# A minibinder against a virion structural protein

The binder covers a patch of strands, loops and helical segments on its target, a virion structural protein. This surface combines hydrophobic side chains with accessible backbone groups and a few charged residues.

Target sequence: MGELSTFDLIGGRVSPSISRGASITLLQKEMLINATPHVITIISKQGVQQDSKKQFLAETVEVVREIPPSGVLPRVSMSNSPAGEIDGIAIESVVYGQIEGLPEYQDDVYYIVSGLVATAAAKIGRTDCLAPGGLVRDKNNPGVIIGCLFLQKP

Starting binder, 92 residues: GLSAKELLNDGNFRIMLVLYKYVLEYGTEKTRKKARKLLRKFRKAKTEEKRFKVADKQQEHFDKKFPYGDVDADADMNLSGFNDSSIEKILQ

Predicted starting complex, target first:
Amino acid sequence: MGELSTFDLIGGRVSPSISRGASITLLQKEMLINATPHVITIISKQGVQQDSKKQFLAETVEVVREIPPSGVLPRVSMSNSPAGEIDGIAIESVVYGQIEGLPEYQDDVYYIVSGLVATAAAKIGRTDCLAPGGLVRDKNNPGVIIGCLFLQKP
Amino acid sequence: GLSAKELLNDGNFRIMLVLYKYVLEYGTEKTRKKARKLLRKFRKAKTEEKRFKVADKQQEHFDKKFPYGDVDADADMNLSGFNDSSIEKILQ
């Protein structure tokens, strides 16, 4: 037996009192898409310390959220374009190209990307790319990053 | 292939160098060898399309090894430590 959505499309006139909360939530819902090839682990600040180098360290972590990869895998390119001459010497601008594999901008859709992609995307006017920030290292093996405290704009 | 000067002015090769700097600091010897091999492949590639695919492979490799890699392209695109001589050494 196939299940229909609890939201009857033919009768799509659900009571305003019940739908009001849901409608407000749906109109303001933001999507967060992990555009990296790995699970991104968001960690609570609880139990996280900073060392003398301002690195975040933890022995144990409280995981707030694990965000699985989406299959979106953006890639950066750059090009040089002619920008004229001065005294016979060519001038070229180094320009970030479009981000290969990054979907077109949509309101209320955000992408988790590497820092490289976030910077490149910002340079071409994208405002929807966020990078992991507040990287938390294993106190007993500080070469290993175990998650991040937040997402950041470039 | 491209000369060291041409490579240093190629935007995609510059991205590869930014990633290579990070790999030198935080990567294992195996990861460093792979990244260096991809730099050499970039120089050997005979078409712009093939060079782009090599650069794309470096980004893929980097993302697999450093899912939280904190690379800021603006700050890390300071490649003043690389010149024709150092590029030739890297690509030997």

All structures and effects on binding described here are computed, and none is measured. Each variant is made from the best design so far, called the baseline, and compared with it.

## The binder's helices and the loop after helix 4

The first variant combines I15Y and A73R. Binder Ile15, in helix 2, rests against target Val76 and Met78, while Ala73, in helix 5, meets target Leu116 and Thr119. The predicted effect is negative, and the binder has no reliable placement. The larger side chains may crowd the interface, but their effects cannot be separated here.

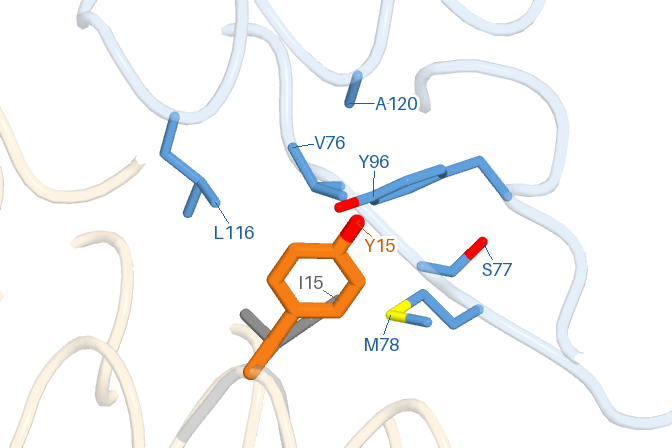
I15Y overlaid on the baseline pose near target Val76, Met78 and Leu116, with the old side chain gray, the new one orange and target residues blue. Only one of the repeated predictions is pictured each time, with dashes for its possible hydrogen bonds; the description keeps to bonds found in a majority of the models.

K64G changes a helix 4 lysine whose backbone forms a hydrogen bond with target His38. The mutation has a negative predicted effect and leaves the binding mode uncertain. Glycine can make the same backbone bond, so the cost may lie in a more flexible helix.

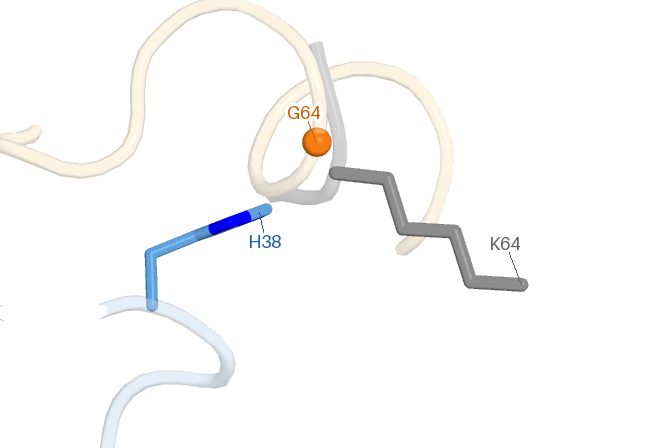
K64G beside target His38.

Binder Tyr68, in the loop after helix 4, nestles among target Ile40, Pro132, Leu135, Ile145, Gly147 and Cys148 and hydrogen-bonds to the backbone of Thr41. For Y68R, the predicted effect is strongly negative. No dependable complex emerges, probably because this largely nonpolar pocket suits an aromatic ring better than a charged group.

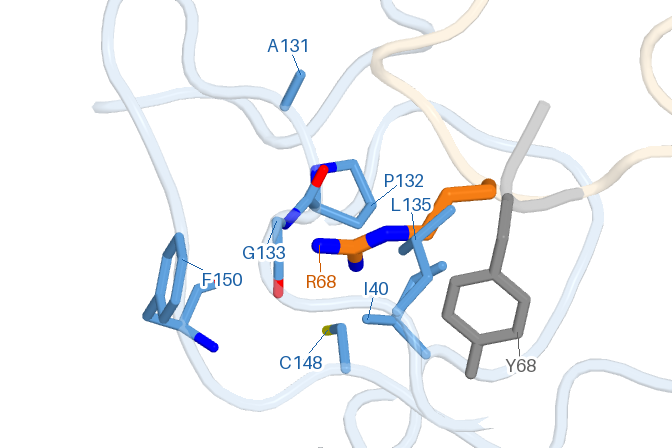
Y68R overlaid on the baseline pose among target Ile40, Pro132, Leu135 and Cys148.

D63I replaces a helix 4 aspartate that touches target Pro37 and makes a backbone hydrogen bond to His38. The predicted effect is neutral, and the baseline is kept. Isoleucine preserves both contacts, suggesting that neither needs the acidic group.

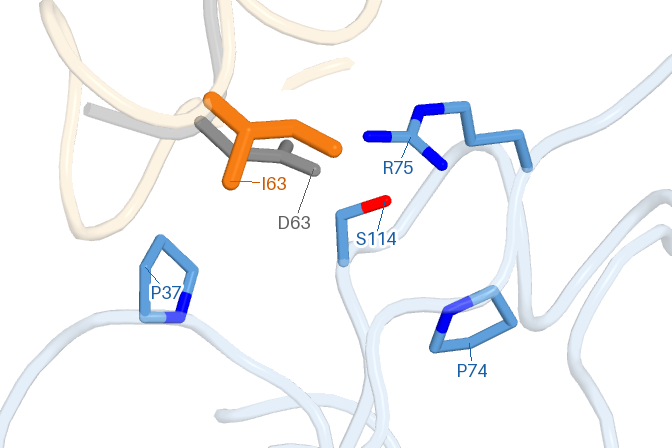
D63I near target Pro37, Pro74 and Arg75.

Next, I15Y alone replaces the binder isoleucine lying against target Val76 and Met78. Its predicted effect is strongly negative, with no settled binding mode. Tyrosine is therefore unfavorable even without A73R, perhaps because its long, rigid side chain does not fit here.

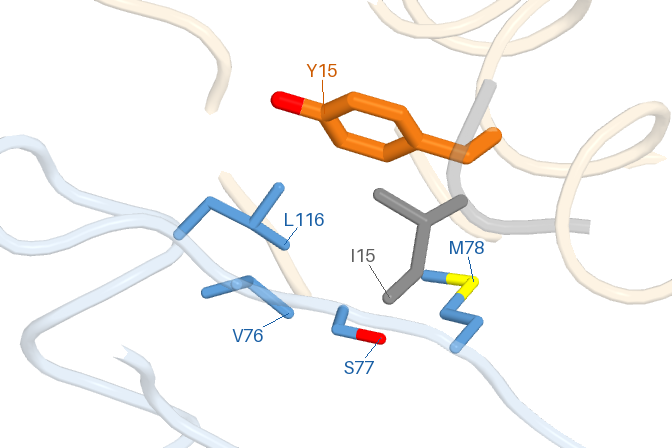
I15Y with target Val76, Ser77, Met78 and Leu116.

Y68I and D72Q both alter the binder loop, where Tyr68 occupies its pocket and Asp72 only grazes target Thr119. Together they have a negative predicted effect, and their contacts are uncertain. Isoleucine is hydrophobic but lacks the reach and hydroxyl of tyrosine, a plausible cost, although D72Q may contribute.

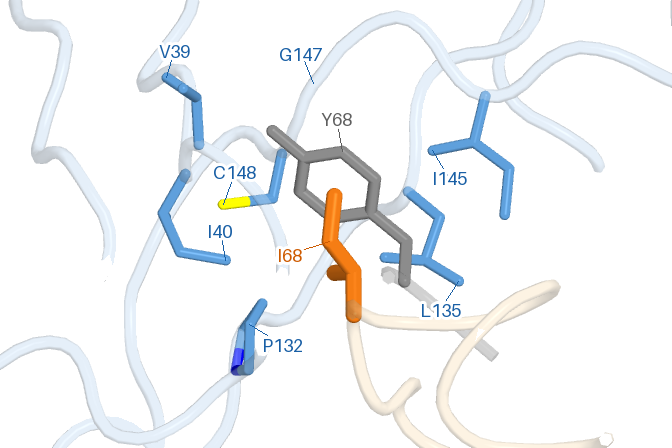
Y68I among target Ile40, Pro132, Leu135 and Ile145.

D63A and D72L remove two binder carboxylates, one beside target Pro37 and His38, the other at the edge of Thr119. The predicted effect is negative, and the complex is poorly defined. Since position 63 tolerates isoleucine, losing its charge is an unlikely sole cause, and the contacts do not explain the result.

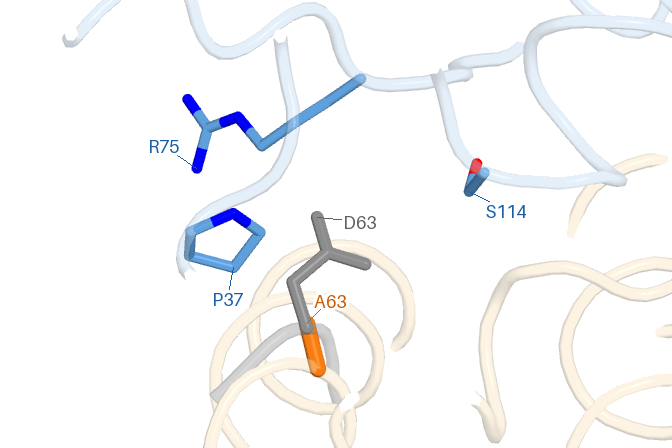
D63A near target Pro37, Arg75 and Ser114.

## Around target Leu116 and Arg75

V71L changes a binder loop valine that leans on target Leu116 and shares a backbone-to-backbone hydrogen bond with it. The predicted effect is negative, with no trustworthy placement. Leucine branches farther from the backbone than valine, a shape that may sit poorly in this loop.

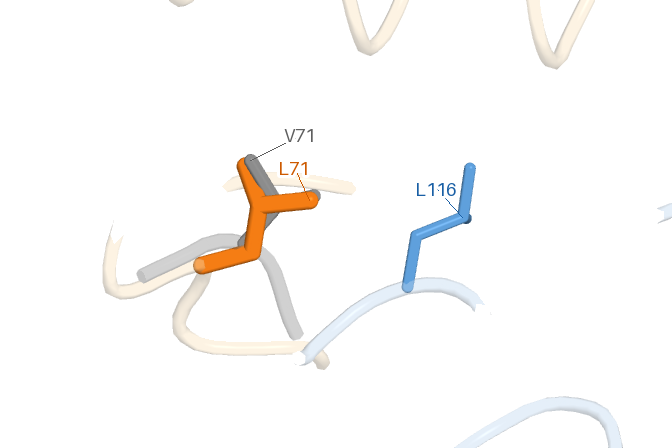
V71L overlaid on the baseline pose beside target Leu116.

Another variant pairs L38F with D56Y. Binder Leu38, in helix 3, has no lasting target contact, whereas Asp56, in helix 4, lies against target Arg75 and forms a salt bridge with it. The predicted effect is strongly negative, and the binding mode is unresolved. Phenylalanine could disturb the binder's fold, or tyrosine could fit the interface badly.

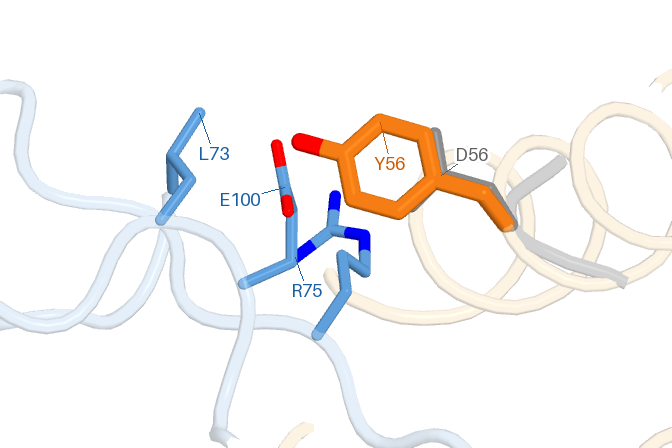
D56Y overlaid on the baseline pose near target Leu73, Arg75 and Glu100.

V71A and D72Q revisit the binder loop, at the valine bonded to target Leu116 and the aspartate skimming Thr119. A negative predicted effect follows, without a clear arrangement of the chains. Alanine may offer too little nonpolar bulk, but D72Q is not tested separately.

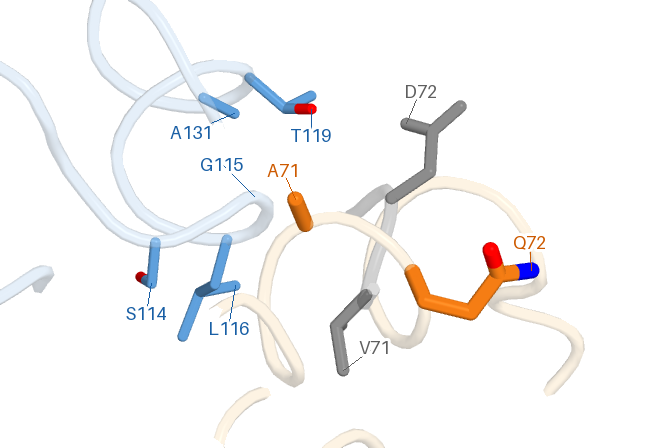
V71A and D72Q overlaid on the baseline pose near target Gly115, Leu116 and Thr119.

## Binder helix 2

N12L replaces a binder asparagine that hydrogen-bonds to the backbone of target Met78. The predicted effect is negative. New contacts cannot be assigned reliably, but a leucine side chain cannot make that bond, which is a likely reason.

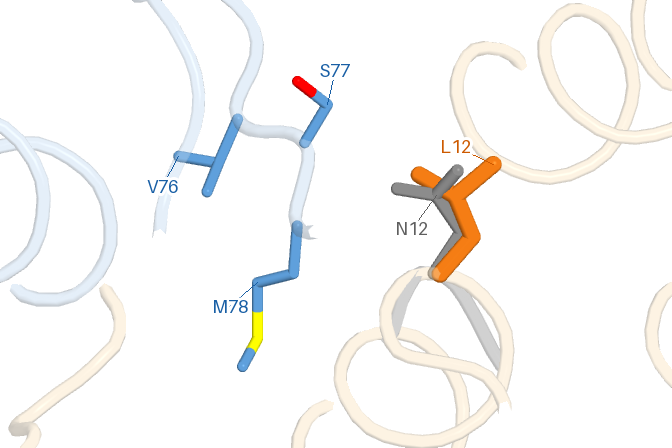
N12L overlaid on the baseline pose beside target Val76, Ser77 and Met78.

I15M changes the binder's contact with target Val76 and Met78, and the accompanying F52E changes a helix 4 residue with no consistent target partner. The pair has a negative predicted effect and no well-defined placement. A more flexible side chain at position 15, a new negative charge at 52, or both could be responsible.

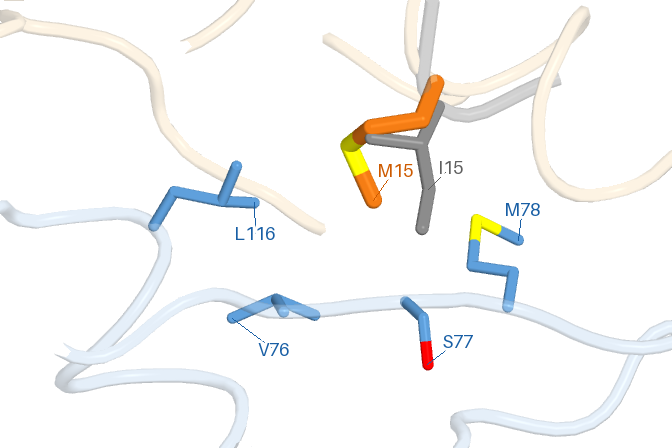
I15M near target Val76, Met78 and Leu116.

Binder Leu19 makes a hydrophobic contact with target Leu116. With L19M, the predicted effect is negative and the interface is uncertain. Methionine is also nonpolar, so the branched shape of leucine may be what matters.

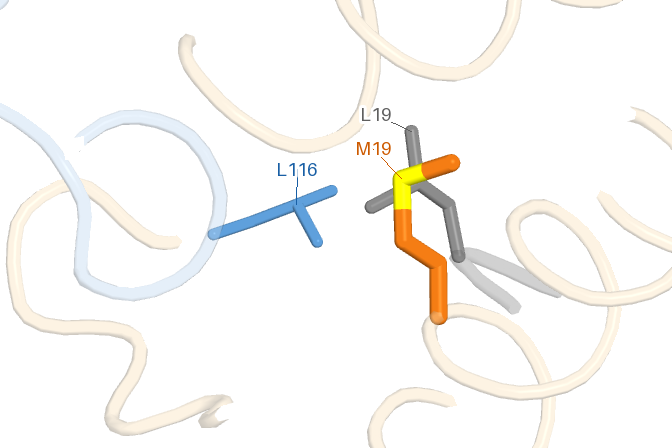
L19M beside target Leu116.

G11W and N12F put aromatic rings where binder Gly11 brushes target Met78 and Asn12 bonds to its backbone. Their predicted effect is negative, and no convincing complex results. Loss of the asparagine hydrogen bond would agree with N12L, although the added bulk may also count.

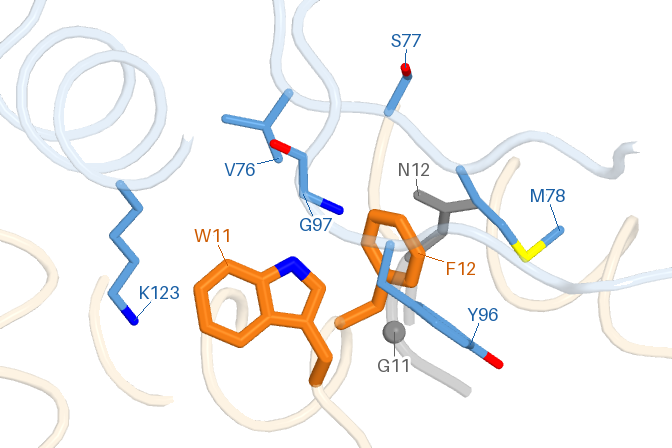
G11W and N12F near target Ser77, Met78 and Tyr96.

## Binder helix 4 and the adjoining loop

D56F replaces the binder aspartate that forms a salt bridge with target Arg75. The predicted effect is positive, and this variant becomes the baseline. Phe56 gives up the salt bridge but stays against Arg75 and also reaches target Ser77 and Glu100. Broader contact from the ring probably outweighs the lost charge pair. The earlier L38F and D56Y result may thus reflect L38F or the tyrosine hydroxyl.

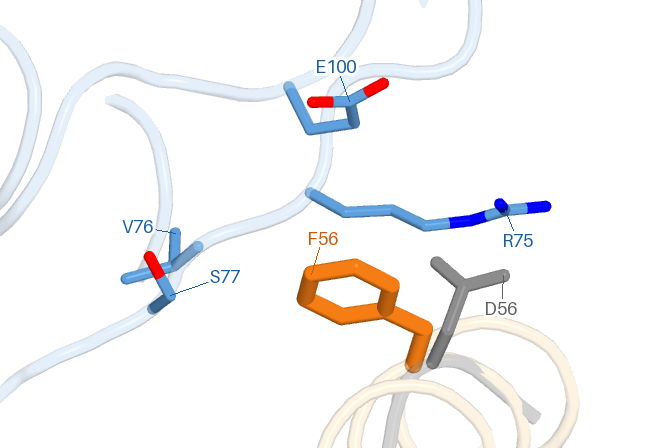
D56F with target Arg75, Ser77 and Glu100.

Q59I and G69M are added to this baseline. Binder Gln59, in helix 4, contacts target Arg75, Val76 and Leu116 and hydrogen-bonds to the Val76 backbone, while loop residue Gly69 lightly meets target Gly115. The predicted effect is strongly negative, leaving the binder's position in doubt. Isoleucine cannot supply the side-chain hydrogen bond and methionine may strain or crowd the loop, so either could be the cause.

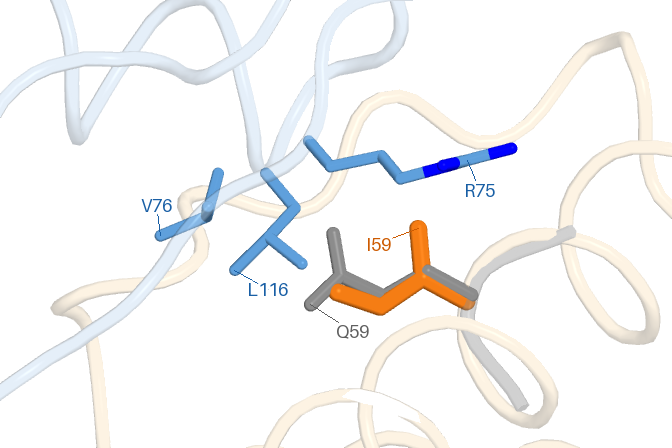
Q59I overlaid on the baseline pose near target Arg75, Val76 and Leu116.

F52K and V71I are also made together on the D56F baseline. Binder Phe52 has no persistent target contact, and Val71 shares its backbone hydrogen bond with target Leu116. The predicted effect is strongly positive, and both mutations are kept. Lys52 now touches target Ser77, while Ile71 only skims Gly115 and Leu116 and no longer shows the backbone bond. These contacts do not explain so large a gain. Lysine may suit a partly exposed site, and isoleucine retains valine's branching next to the backbone, but neither mutation can be credited alone.

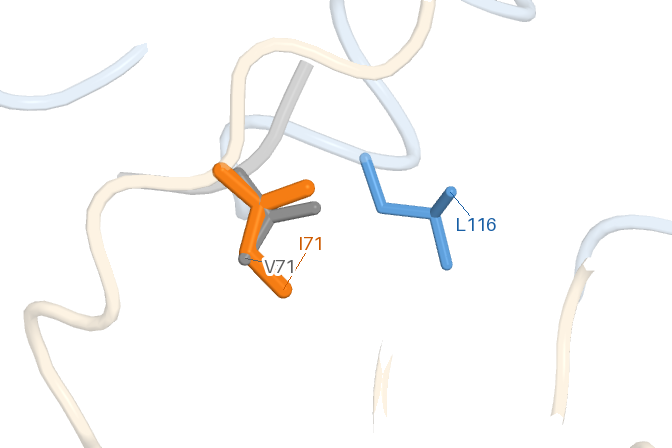
V71I beside target Leu116.

## The interface as a whole

The best design carries F52K, D56F and V71I. It has a confidently modelled interface and is predicted to be a far better binder than the starting design.

Final sequence: GLSAKELLNDGNFRIMLVLYKYVLEYGTEKTRKKARKLLRKFRKAKTEEKRKKVAFKQQEHFDKKFPYGDIDADADMNLSGFNDSSIEKILQ

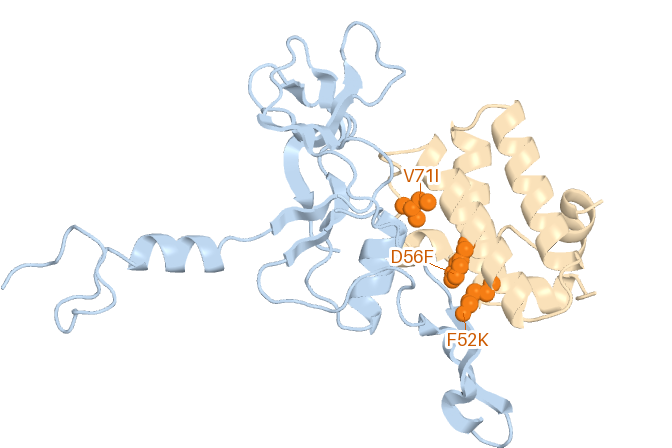
The final complex, with the target pale blue, the binder pale orange and the side chains changed by F52K, D56F and V71I as orange spheres.

The predictions favor a binder that combines closely fitted nonpolar contacts with hydrogen bonds to the target backbone. Binder Tyr68 fills the pocket around target Ile40 and Leu135, Ile15 fits against Val76 and Met78, and Phe56 lays a ring against Arg75, Ser77 and Glu100. The amides of binder Asn12 and Gln59 bond to the backbone of target Met78 and Val76, respectively, and the backbone at binder positions 63 and 64 engages target His38. In the final model, binder Asp63 and Asp74 also form salt bridges with target Arg75 and Lys123, although position 63 tolerates isoleucine in the starting design. Lys52 and Ile71 are favored as a pair.

Judged from single mutations, the predictions disfavor arginine at binder position 68, tyrosine at 15, leucine at 12 and glycine at 64. Even the conservative L19M and V71L are unfavorable, which suggests that side chains near target Leu116 need a suitable shape as well as hydrophobic character.